# Substitutions in a minibinder directed at an ArsR family regulator

Target, a DNA-binding transcriptional regulator of the ArsR family: MGHGVEGRDRPSGRLDSDAAEHVATTLQALATPSRLLILTELRQGPRAVNDLADAIGLEQSAVSHQLRLLRNLGLVVGTRAGRSITYSLYDDHVAQLLDEAIYHSEHLRLGLVDRPRTAG

Starting binder, 72 residues: QNPAGSPAQLREGKRMAEYVKRNPEKFSPKIQELARMYLELLERYEKGEATYEDEQELAFIRNVLRLAIYSQ

A model of the two together, with the target as the first chain:
Amino acid sequence: MGHGVEGRDRPSGRLDSDAAEHVATTLQALATPSRLLILTELRQGPRAVNDLADAIGLEQSAVSHQLRLLRNLGLVVGTRAGRSITYSLYDDHVAQLLDEAIYHSEHLRLGLVDRPRTAG
Amino acid sequence: QNPAGSPAQLREGKRMAEYVKRNPEKFSPKIQELARMYLELLERYEKGEATYEDEQELAFIRNVLRLAIYSQ
């Protein structure tokens, strides 16, 4: 609970045109099912490419390509762990963004009204 | 419509990616890598080997490169 992110210490509500383009780019990067599958798997913890590919049912080359894109968009980081690279989400903000998108999507899909304690 | 864009847009993307490669000191390592990715995807596209997702990525990366070159 360290930062009171929920409505108390939120970023300024003002976006200039350049900031809006950067936010839009981030959201657009999330708007692809294969990238969402990778990102939500990484939400569970750091993973190497082969573990990601196995978990989501994609070829290693396809996952590697998506990770290269996501890294260069600032959504994941790769860290050397011996001879391999372990990927994780860039920061907690990316994780929170994914969580909220998933909760909202589940809320709509299940036809639920906005109720306390029901995430979907 | 073609998710990768028109032939003119594909040519524009190629010019932008090549410009980034020729001027590496002007662009972050991330933008330099995106330019290389664009050219690799374009080659797959021209060979008829691009998936639908590859075509969407061509358009997406092209827009990111355009922002990097023209908006500072």
């Amino acid at each position: 609970m360290g930062h009171g992110v929920e409505g108390r210490d939120r970023p300024s509500g003002r976006l200039d045109s350049d900031a809006a383009e950067h936010v839009a780019t981030t959201l657009q990067a999330l708007a692809t099912p294969s990238r969402l599958l990778i990102l939500t798997e990484l939400r569970q913890g750091p993973r190497a490419v082969n573990d990601l590919a196995d978990a989501i049912g994609l070829e290693q080359s396809a996952v590697s390509h998506q990770l290269r894109l996501l890294r260069n968009l600032g959504l994941v980081v790769g860290t050397r762990a011996g001879r391999s690279i372990t990927y994780s989400l860039y920061d907690d903000h990316v994780a929170q963004l994914l969580d909220e998108a998933i909760y909202h999507s589940e809320h709509l899909r299940l036809g639920l009204v906005d109720r306390p304690r029901t995430a979907g | 419509q073609n998710p990768a864009g028109s032939p003119a847009q594909l040519r524009e993307g190629k010019r932008m990616a090549e410009y980034v490669k020729r001027n590496p000191e002007k662009f972050s390592p991330k933008i330099q890598e995106l330019a290389r990715m664009y050219l690799e995807l374009l080659e797959r596209y021209e060979k008829g080997e691009a998936t639908y997702e590859d075509e969407q990525e061509l358009a997406f990366i092209r827009n990111v490169l355009r922002l990097a070159i023209y908006s500072q």

The site lay mainly on helices of the target. In the starting model, binder helix 2 faced target Arg68, Leu69 and Asn72, with binder Glu33 and Glu40 both pairing with the arginine. Binder helix 3 ran from a polar cluster of target Arg35, His65 and Gln66, past Leu69 and Leu73, to a stretch bearing Ala29, Gln28, Thr25 and Glu21.

All structures and binding outcomes described here were computational predictions, and none was measured. Each mutant was made from, and compared with, the best design at that point, called the incumbent.

## Acidic side chains facing the target's arginines

Glu57Ser, in binder helix 3, underperformed the starting design in silico. The glutamate had formed a salt bridge with target Arg35, hydrogen-bonded to His65 and Gln66, and rested against Leu69. The mutant could not be placed reliably on the target. Serine is short and uncharged, so it probably could neither span this polar cluster nor complement the arginine.

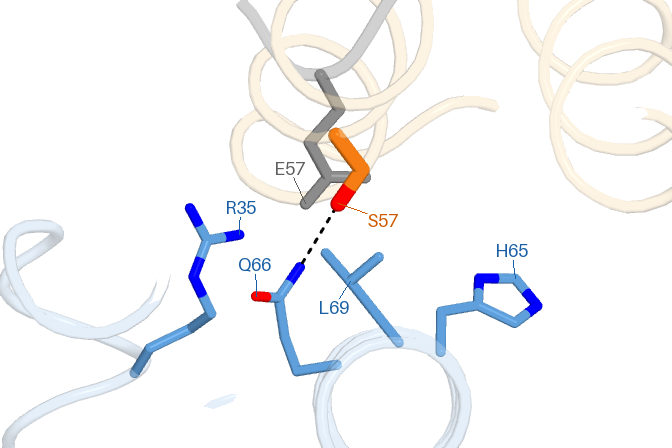
Glu57Ser is shown with the old side chain in gray, the new one in orange, and target Arg35, His65, Gln66 and Leu69 in blue. Dashes in these pictures mark polar contacts in a single prediction; some don't hold up in repeat predictions, and the text doesn't count them.

Predicted binding was weaker with Glu40Asp, in helix 2. Binder Glu40 had made a salt bridge to target Arg68, and no dependable complex was obtained after the substitution. Aspartate keeps the charge but is one methylene shorter, which suggested that reach mattered at this position.

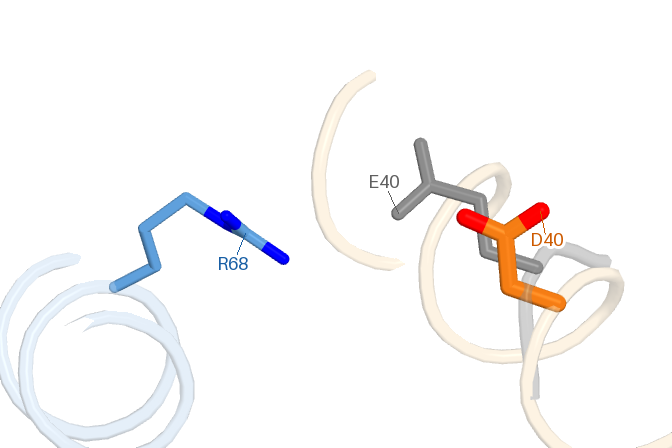
Glu40Asp is shown beside target Arg68.

## The surface around target Leu69 and Asn72

Lys30Leu, also in helix 2, lowered predicted affinity. The lysine had lain against target Asn72, whereas the mutant's binding mode was uncertain. Lysine can pack through its flexible stem while leaving its charged tip in water, and a branched, wholly nonpolar leucine may have been a poorer neighbor for the target's amide.

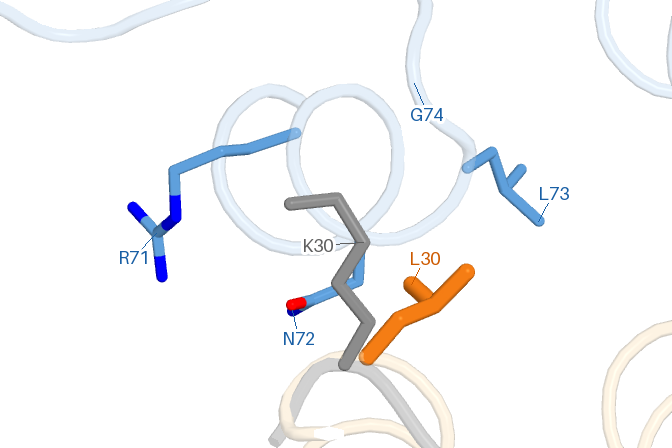
Lys30Leu is laid onto the earlier design's pose, near target Arg71, Asn72, Leu73 and Gly74.

The helix 2 mutant Glu33Gln underperformed the incumbent in silico. Binder Glu33 had touched target Arg68 and Asn72 and formed a salt bridge with the former. The mutant gave no trustworthy arrangement to inspect, but glutamine is nearly the same size as glutamate, so loss of the negative charge was the likeliest cause.

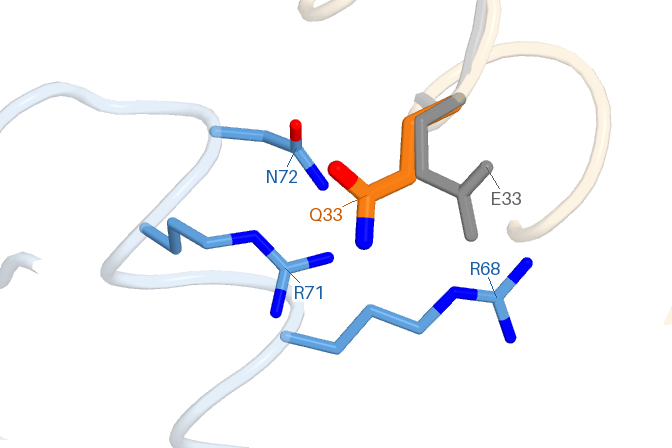
Glu33Gln is overlaid on the earlier design's pose with target Arg68, Arg71 and Asn72.

With Ile61His, in helix 3, predicted binding was weaker. The isoleucine had made a hydrophobic contact with target Leu69, and the model did not settle on a position for the mutant. A flat, polar imidazole was presumably a poor replacement for an aliphatic group against leucine.

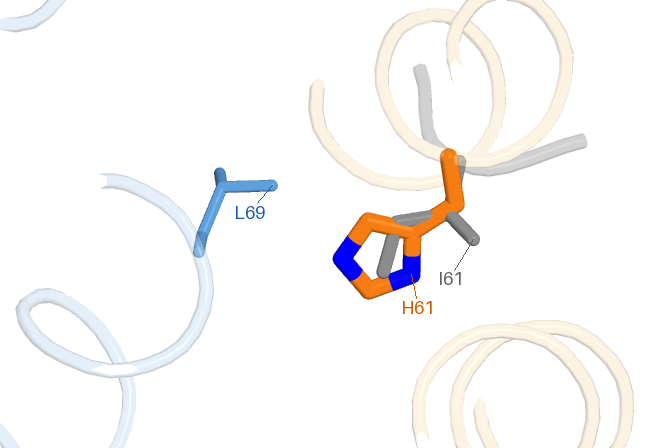
Ile61His is shown opposite target Leu69.

Lys30Tyr gave lower predicted affinity than the incumbent. Whether the ring could take over the lysine's contact with target Asn72 was unclear, because the complex was not modelled with confidence. Together with the leucine mutant, this suggested that binder position 30 was better served by a flexible, charged side chain than by a more hydrophobic one.

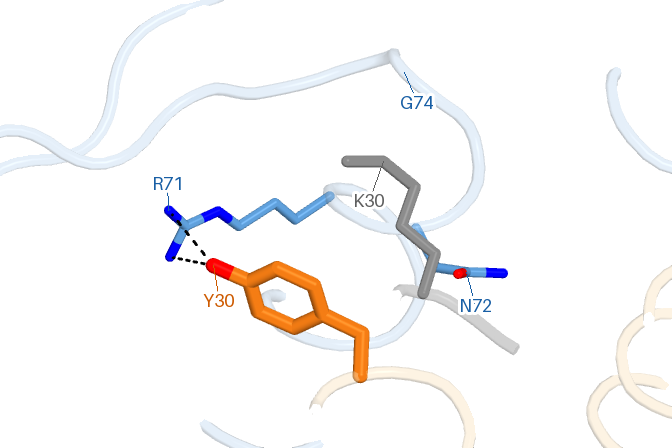
Lys30Tyr is shown with target Arg71, Asn72 and Gly74.

Glu33His weakened predicted binding. It removed the carboxylate that had paired with target Arg68 next to Asn72, and the binder's placement became uncertain. Histidine, like glutamine, can form hydrogen bonds but offers no negative charge, which again pointed to a preference for an acid. The starting design remained the incumbent.

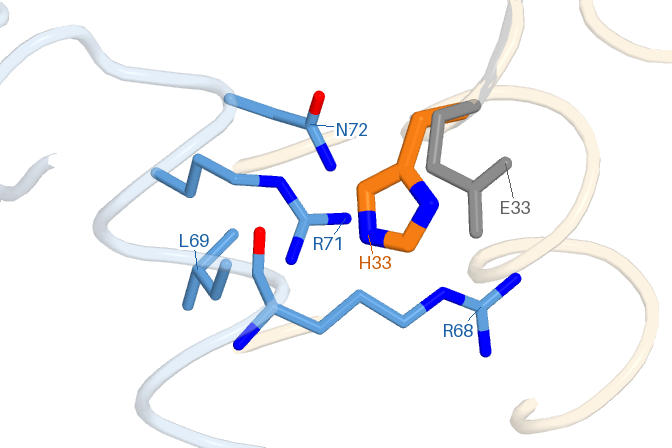
Glu33His is superimposed on the earlier design's pose among target Arg68, Leu69, Arg71 and Asn72.

## Helix 3 along the target's Glu21 to Ala29 stretch

Phe60Leu outperformed the incumbent in silico by a wide margin. The phenylalanine had contacted target Thr25, Gln28, Ala29 and Leu73, and the leucine kept only Gln28 and Ala29. New contacts appeared elsewhere, however: binder Leu34 met target Leu73, binder Asn63 hydrogen-bonded to target Gln28, and binder Val64 settled against target Thr25.

The bulky ring may have held the two surfaces apart, while a smaller hydrophobic residue let its neighbors engage. A side chain that touches more of the target therefore does not always make the better interface. Phe60Leu was carried forward.

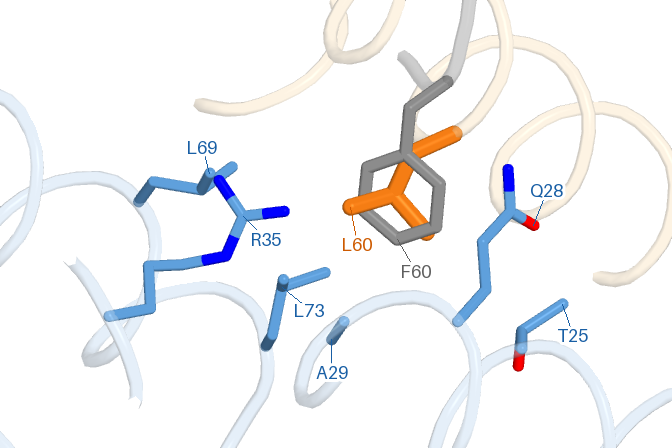
Phe60Leu is shown with target Thr25, Gln28, Ala29, Arg35, Leu69 and Leu73.

Predicted affinity was lower for Leu67Tyr, farther along helix 3. In the incumbent, binder Leu67 lay against target Glu21 and His22. The tyrosine retained His22 but exchanged Glu21 for Asp18. The longer aromatic side chain seemed to overshoot the surface that leucine covered, and its new contact apparently did not compensate.

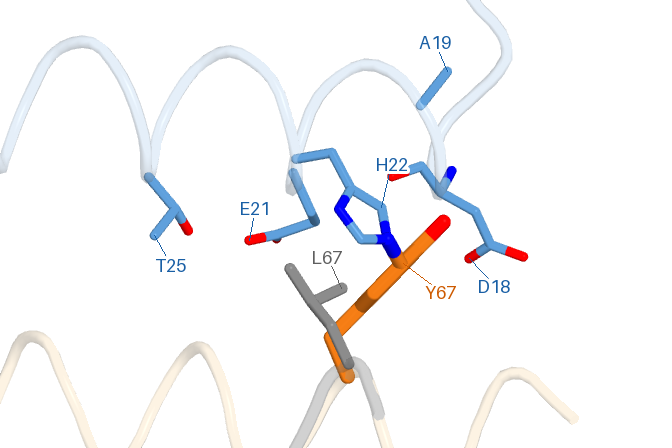
Leu67Tyr is shown alongside target Asp18, Ala19, Glu21, His22 and Thr25.

## Helix 2 between target Arg68 and Asn72

Glu33Asp strengthened predicted binding. Like the glutamate, the aspartate formed a salt bridge with target Arg68 and packed against Asn72, but it also hydrogen-bonded to Asn72. The shorter side chain appeared to hold its carboxylate where it could serve both partners. The same shortening had been unfavorable at binder position 40, so the preferred length of an acid seemed to depend on local geometry. Phe60Leu + Glu33Asp became the incumbent.

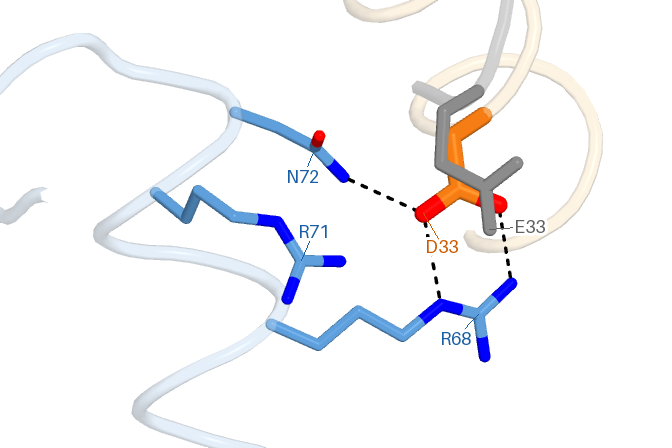
Glu33Asp is shown facing target Arg68, Arg71 and Asn72.

Asp33Asn underperformed this incumbent in silico. Asparagine preserved both the hydrogen bond and the packing with target Asn72, but the salt bridge to Arg68 was gone. Because the two side chains have almost the same shape, this comparison was good evidence that the charge itself contributed.

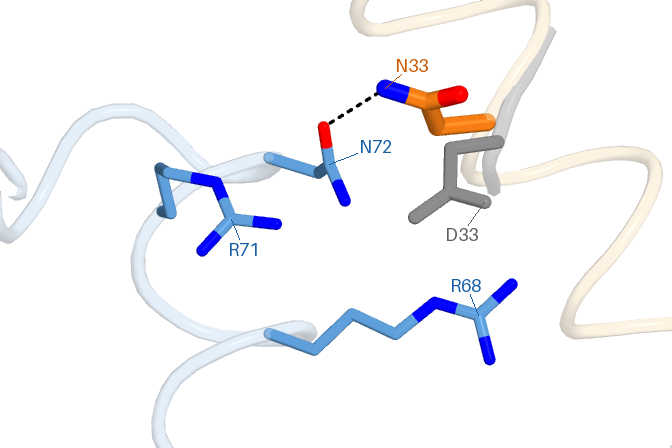
Asp33Asn is shown with target Arg68, Arg71 and Asn72.

## The C-terminal part of helix 3

Tyr70Lys raised predicted affinity. The tyrosine had made no consistent contact with the target, whereas the lysine formed a salt bridge with target Asp18. A long, positively charged side chain suited this acidic edge of the site, which also included Glu21, and probably gave helix 3 an additional anchor. The substitution was kept, making Phe60Leu + Glu33Asp + Tyr70Lys the incumbent.

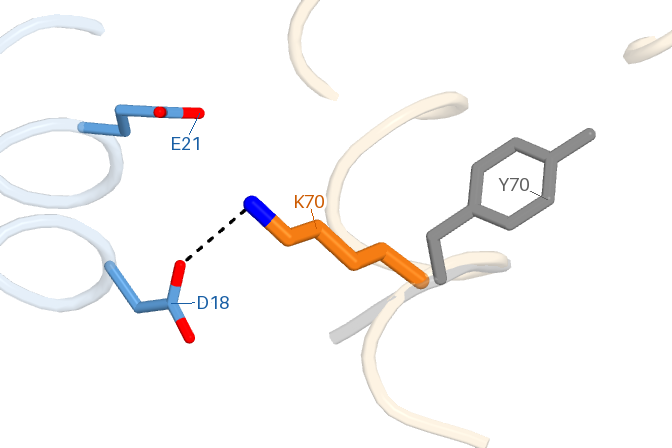
Tyr70Lys is shown near target Asp18 and Glu21.

## Binder position 33 and target Arg68

Predicted binding was much weaker with Asp33Gln. The glutamine still touched target Asn72 but no longer hydrogen-bonded to it, and a hydrogen bond replaced the salt bridge to Arg68. Binder Arg36 also ceased to lie close to target Arg68, although any relief of repulsion was evidently insufficient. Changing both charge and length plausibly explained why glutamine cost more than asparagine.

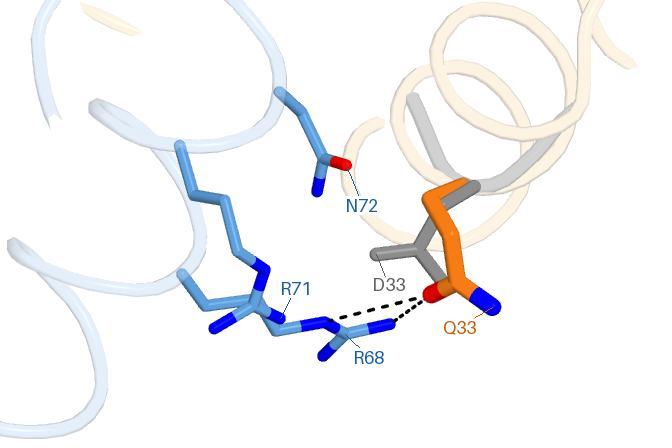
Asp33Gln is shown next to target Arg68, Arg71 and Asn72.

The Asp33Lys mutant had far lower predicted affinity than the incumbent. Of the aspartate's interactions, only packing against target Asn72 survived, and binder Arg36 was again no longer near target Arg68. The substitution put a positive charge where a negative one had paired with that arginine, so attraction probably gave way to repulsion.

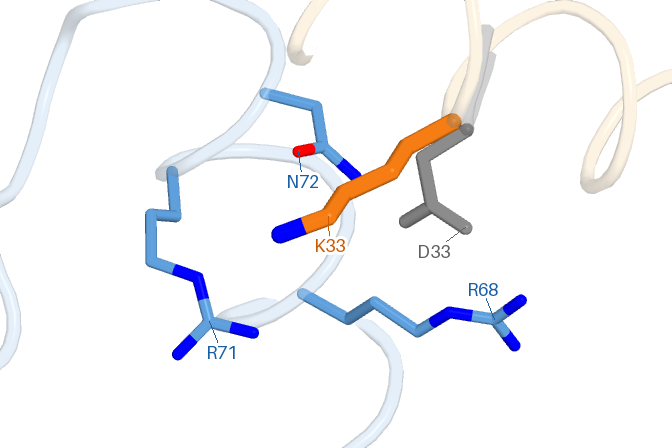
Asp33Lys is drawn with target Arg68, Arg71 and Asn72.

Asp33Leu underperformed heavily in silico, and no reliable bound structure emerged. Leucine branches much as aspartate does, but it can supply neither the salt bridge to target Arg68 nor the hydrogen bond to Asn72. A similar outline was apparently not enough in this polar part of the interface.

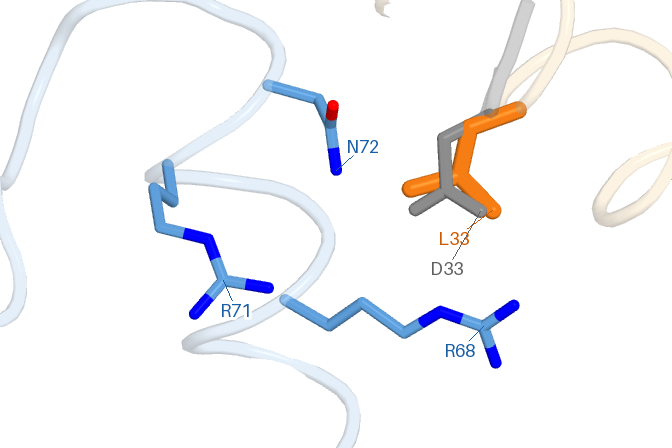
Asp33Leu is shown opposite target Arg68, Arg71 and Asn72.

## The margins and center of the two-helix face

Tyr52Arg, near the start of helix 3, left predicted binding essentially unchanged. Neither side chain maintained a contact with the target, which probably explained why exchanging an aromatic ring for a positive charge mattered so little. Unlike the lysine at binder position 70, this basic residue had no target partner nearby. The incumbent kept Tyr52.

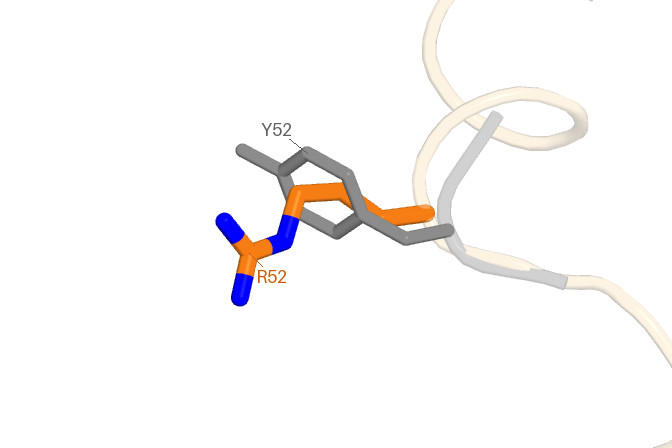
Tyr52Arg is shown with no target residue close enough to be drawn.

Arg36Tyr, in helix 2, performed on a par with the incumbent in silico. Binder Arg36 had sat close to the like-charged target Arg68, and the tyrosine only grazed that residue. Removing the apparent repulsion brought no clear benefit, perhaps because binder Asp33 and Glu40 already offset the local positive charge. The substitution was not adopted.

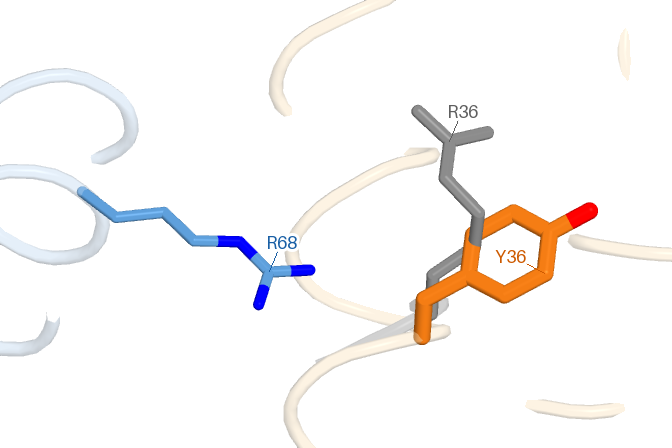
Arg36Tyr is shown beside target Arg68.

At the adjacent position, Met37Trp made predicted binding much weaker. The methionine had nestled against target Arg68 and Leu69 near the center of the interface, and the mutant could not be positioned with confidence. The large, rigid indole probably did not fit a space that a slender, flexible side chain had filled.

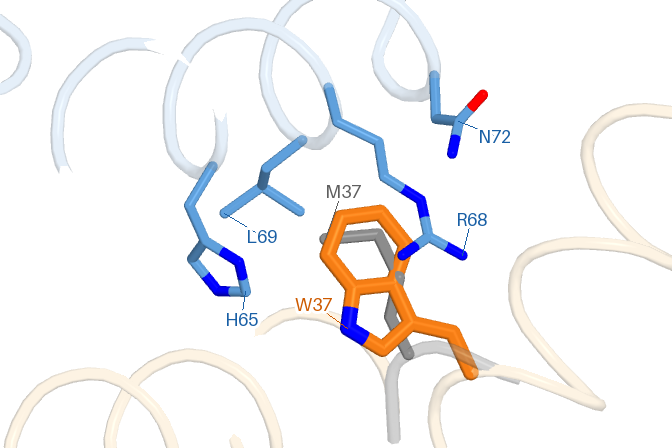
Met37Trp is shown among target His65, Arg68, Leu69 and Asn72.

Predicted affinity was about the same with Ala59Leu, in helix 3. Alanine and leucine each made only glancing contact with target Gln28, so the added bulk seemed to lie mostly outside the interface. Binder Leu60 gained a contact with target Leu73, but this did not translate into a better outcome, and Ala59 was retained.

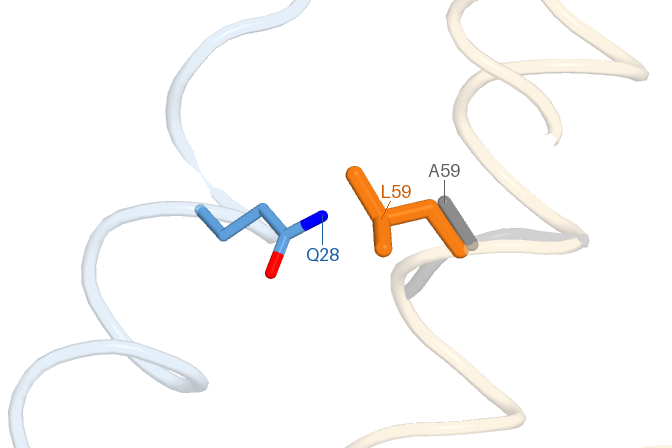
Ala59Leu is shown near target Gln28.

## The whole interface

The best design overall was Phe60Leu + Glu33Asp + Tyr70Lys. It far outperformed the starting design in silico, and its interface was modelled with confidence.

Its sequence was: QNPAGSPAQLREGKRMAEYVKRNPEKFSPKIQDLARMYLELLERYEKGEATYEDEQELALIRNVLRLAIKSQ

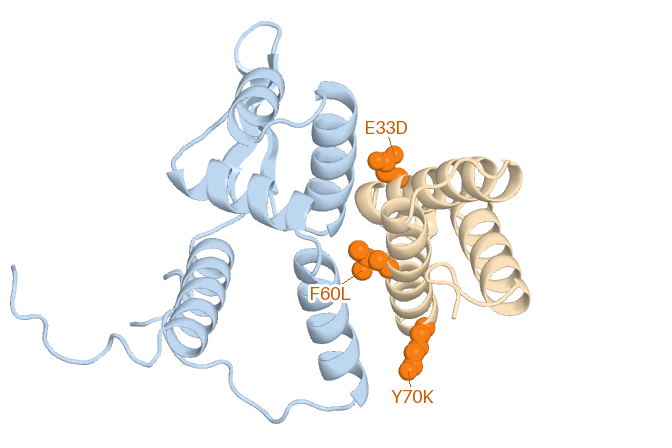
The whole complex is shown with the target in pale blue, the binder in pale orange, and the side chains that differ from the start as orange spheres.

On binder helix 2, the predictions favored two acids directed at target Arg68, each of a particular length. Aspartate suited position 33, where it also hydrogen-bonded to target Asn72, and glutamate suited position 40. Between them, flexible Met37 covered target Arg68 and Leu69, while lysine was preferred to leucine or tyrosine at position 30, beside target Asn72.

On helix 3, the predictions favored medium-sized aliphatic side chains: Leu60 against target Thr25, Gln28 and Ala29, Ile61 against Leu69, and Leu67 against Glu21 and His22. Charged residues flanked this strip. Binder Lys70 paired with target Asp18, and glutamate was preferred to serine at position 57, although in the final model it engaged target His65 and Leu69 without its initial salt bridge to Arg35. Binder Leu34, Glu53, Asn63 and Val64 also contacted the target but were never varied, so their preferences remained unknown.

The single substitutions tried at binder positions 36, 52 and 59 made little difference. The predictions argued against bulky aromatic rings at positions 37, 60 and 67, a polar ring at 61, shorter side chains at 40 and 57, and any loss or reversal of the negative charge at 33.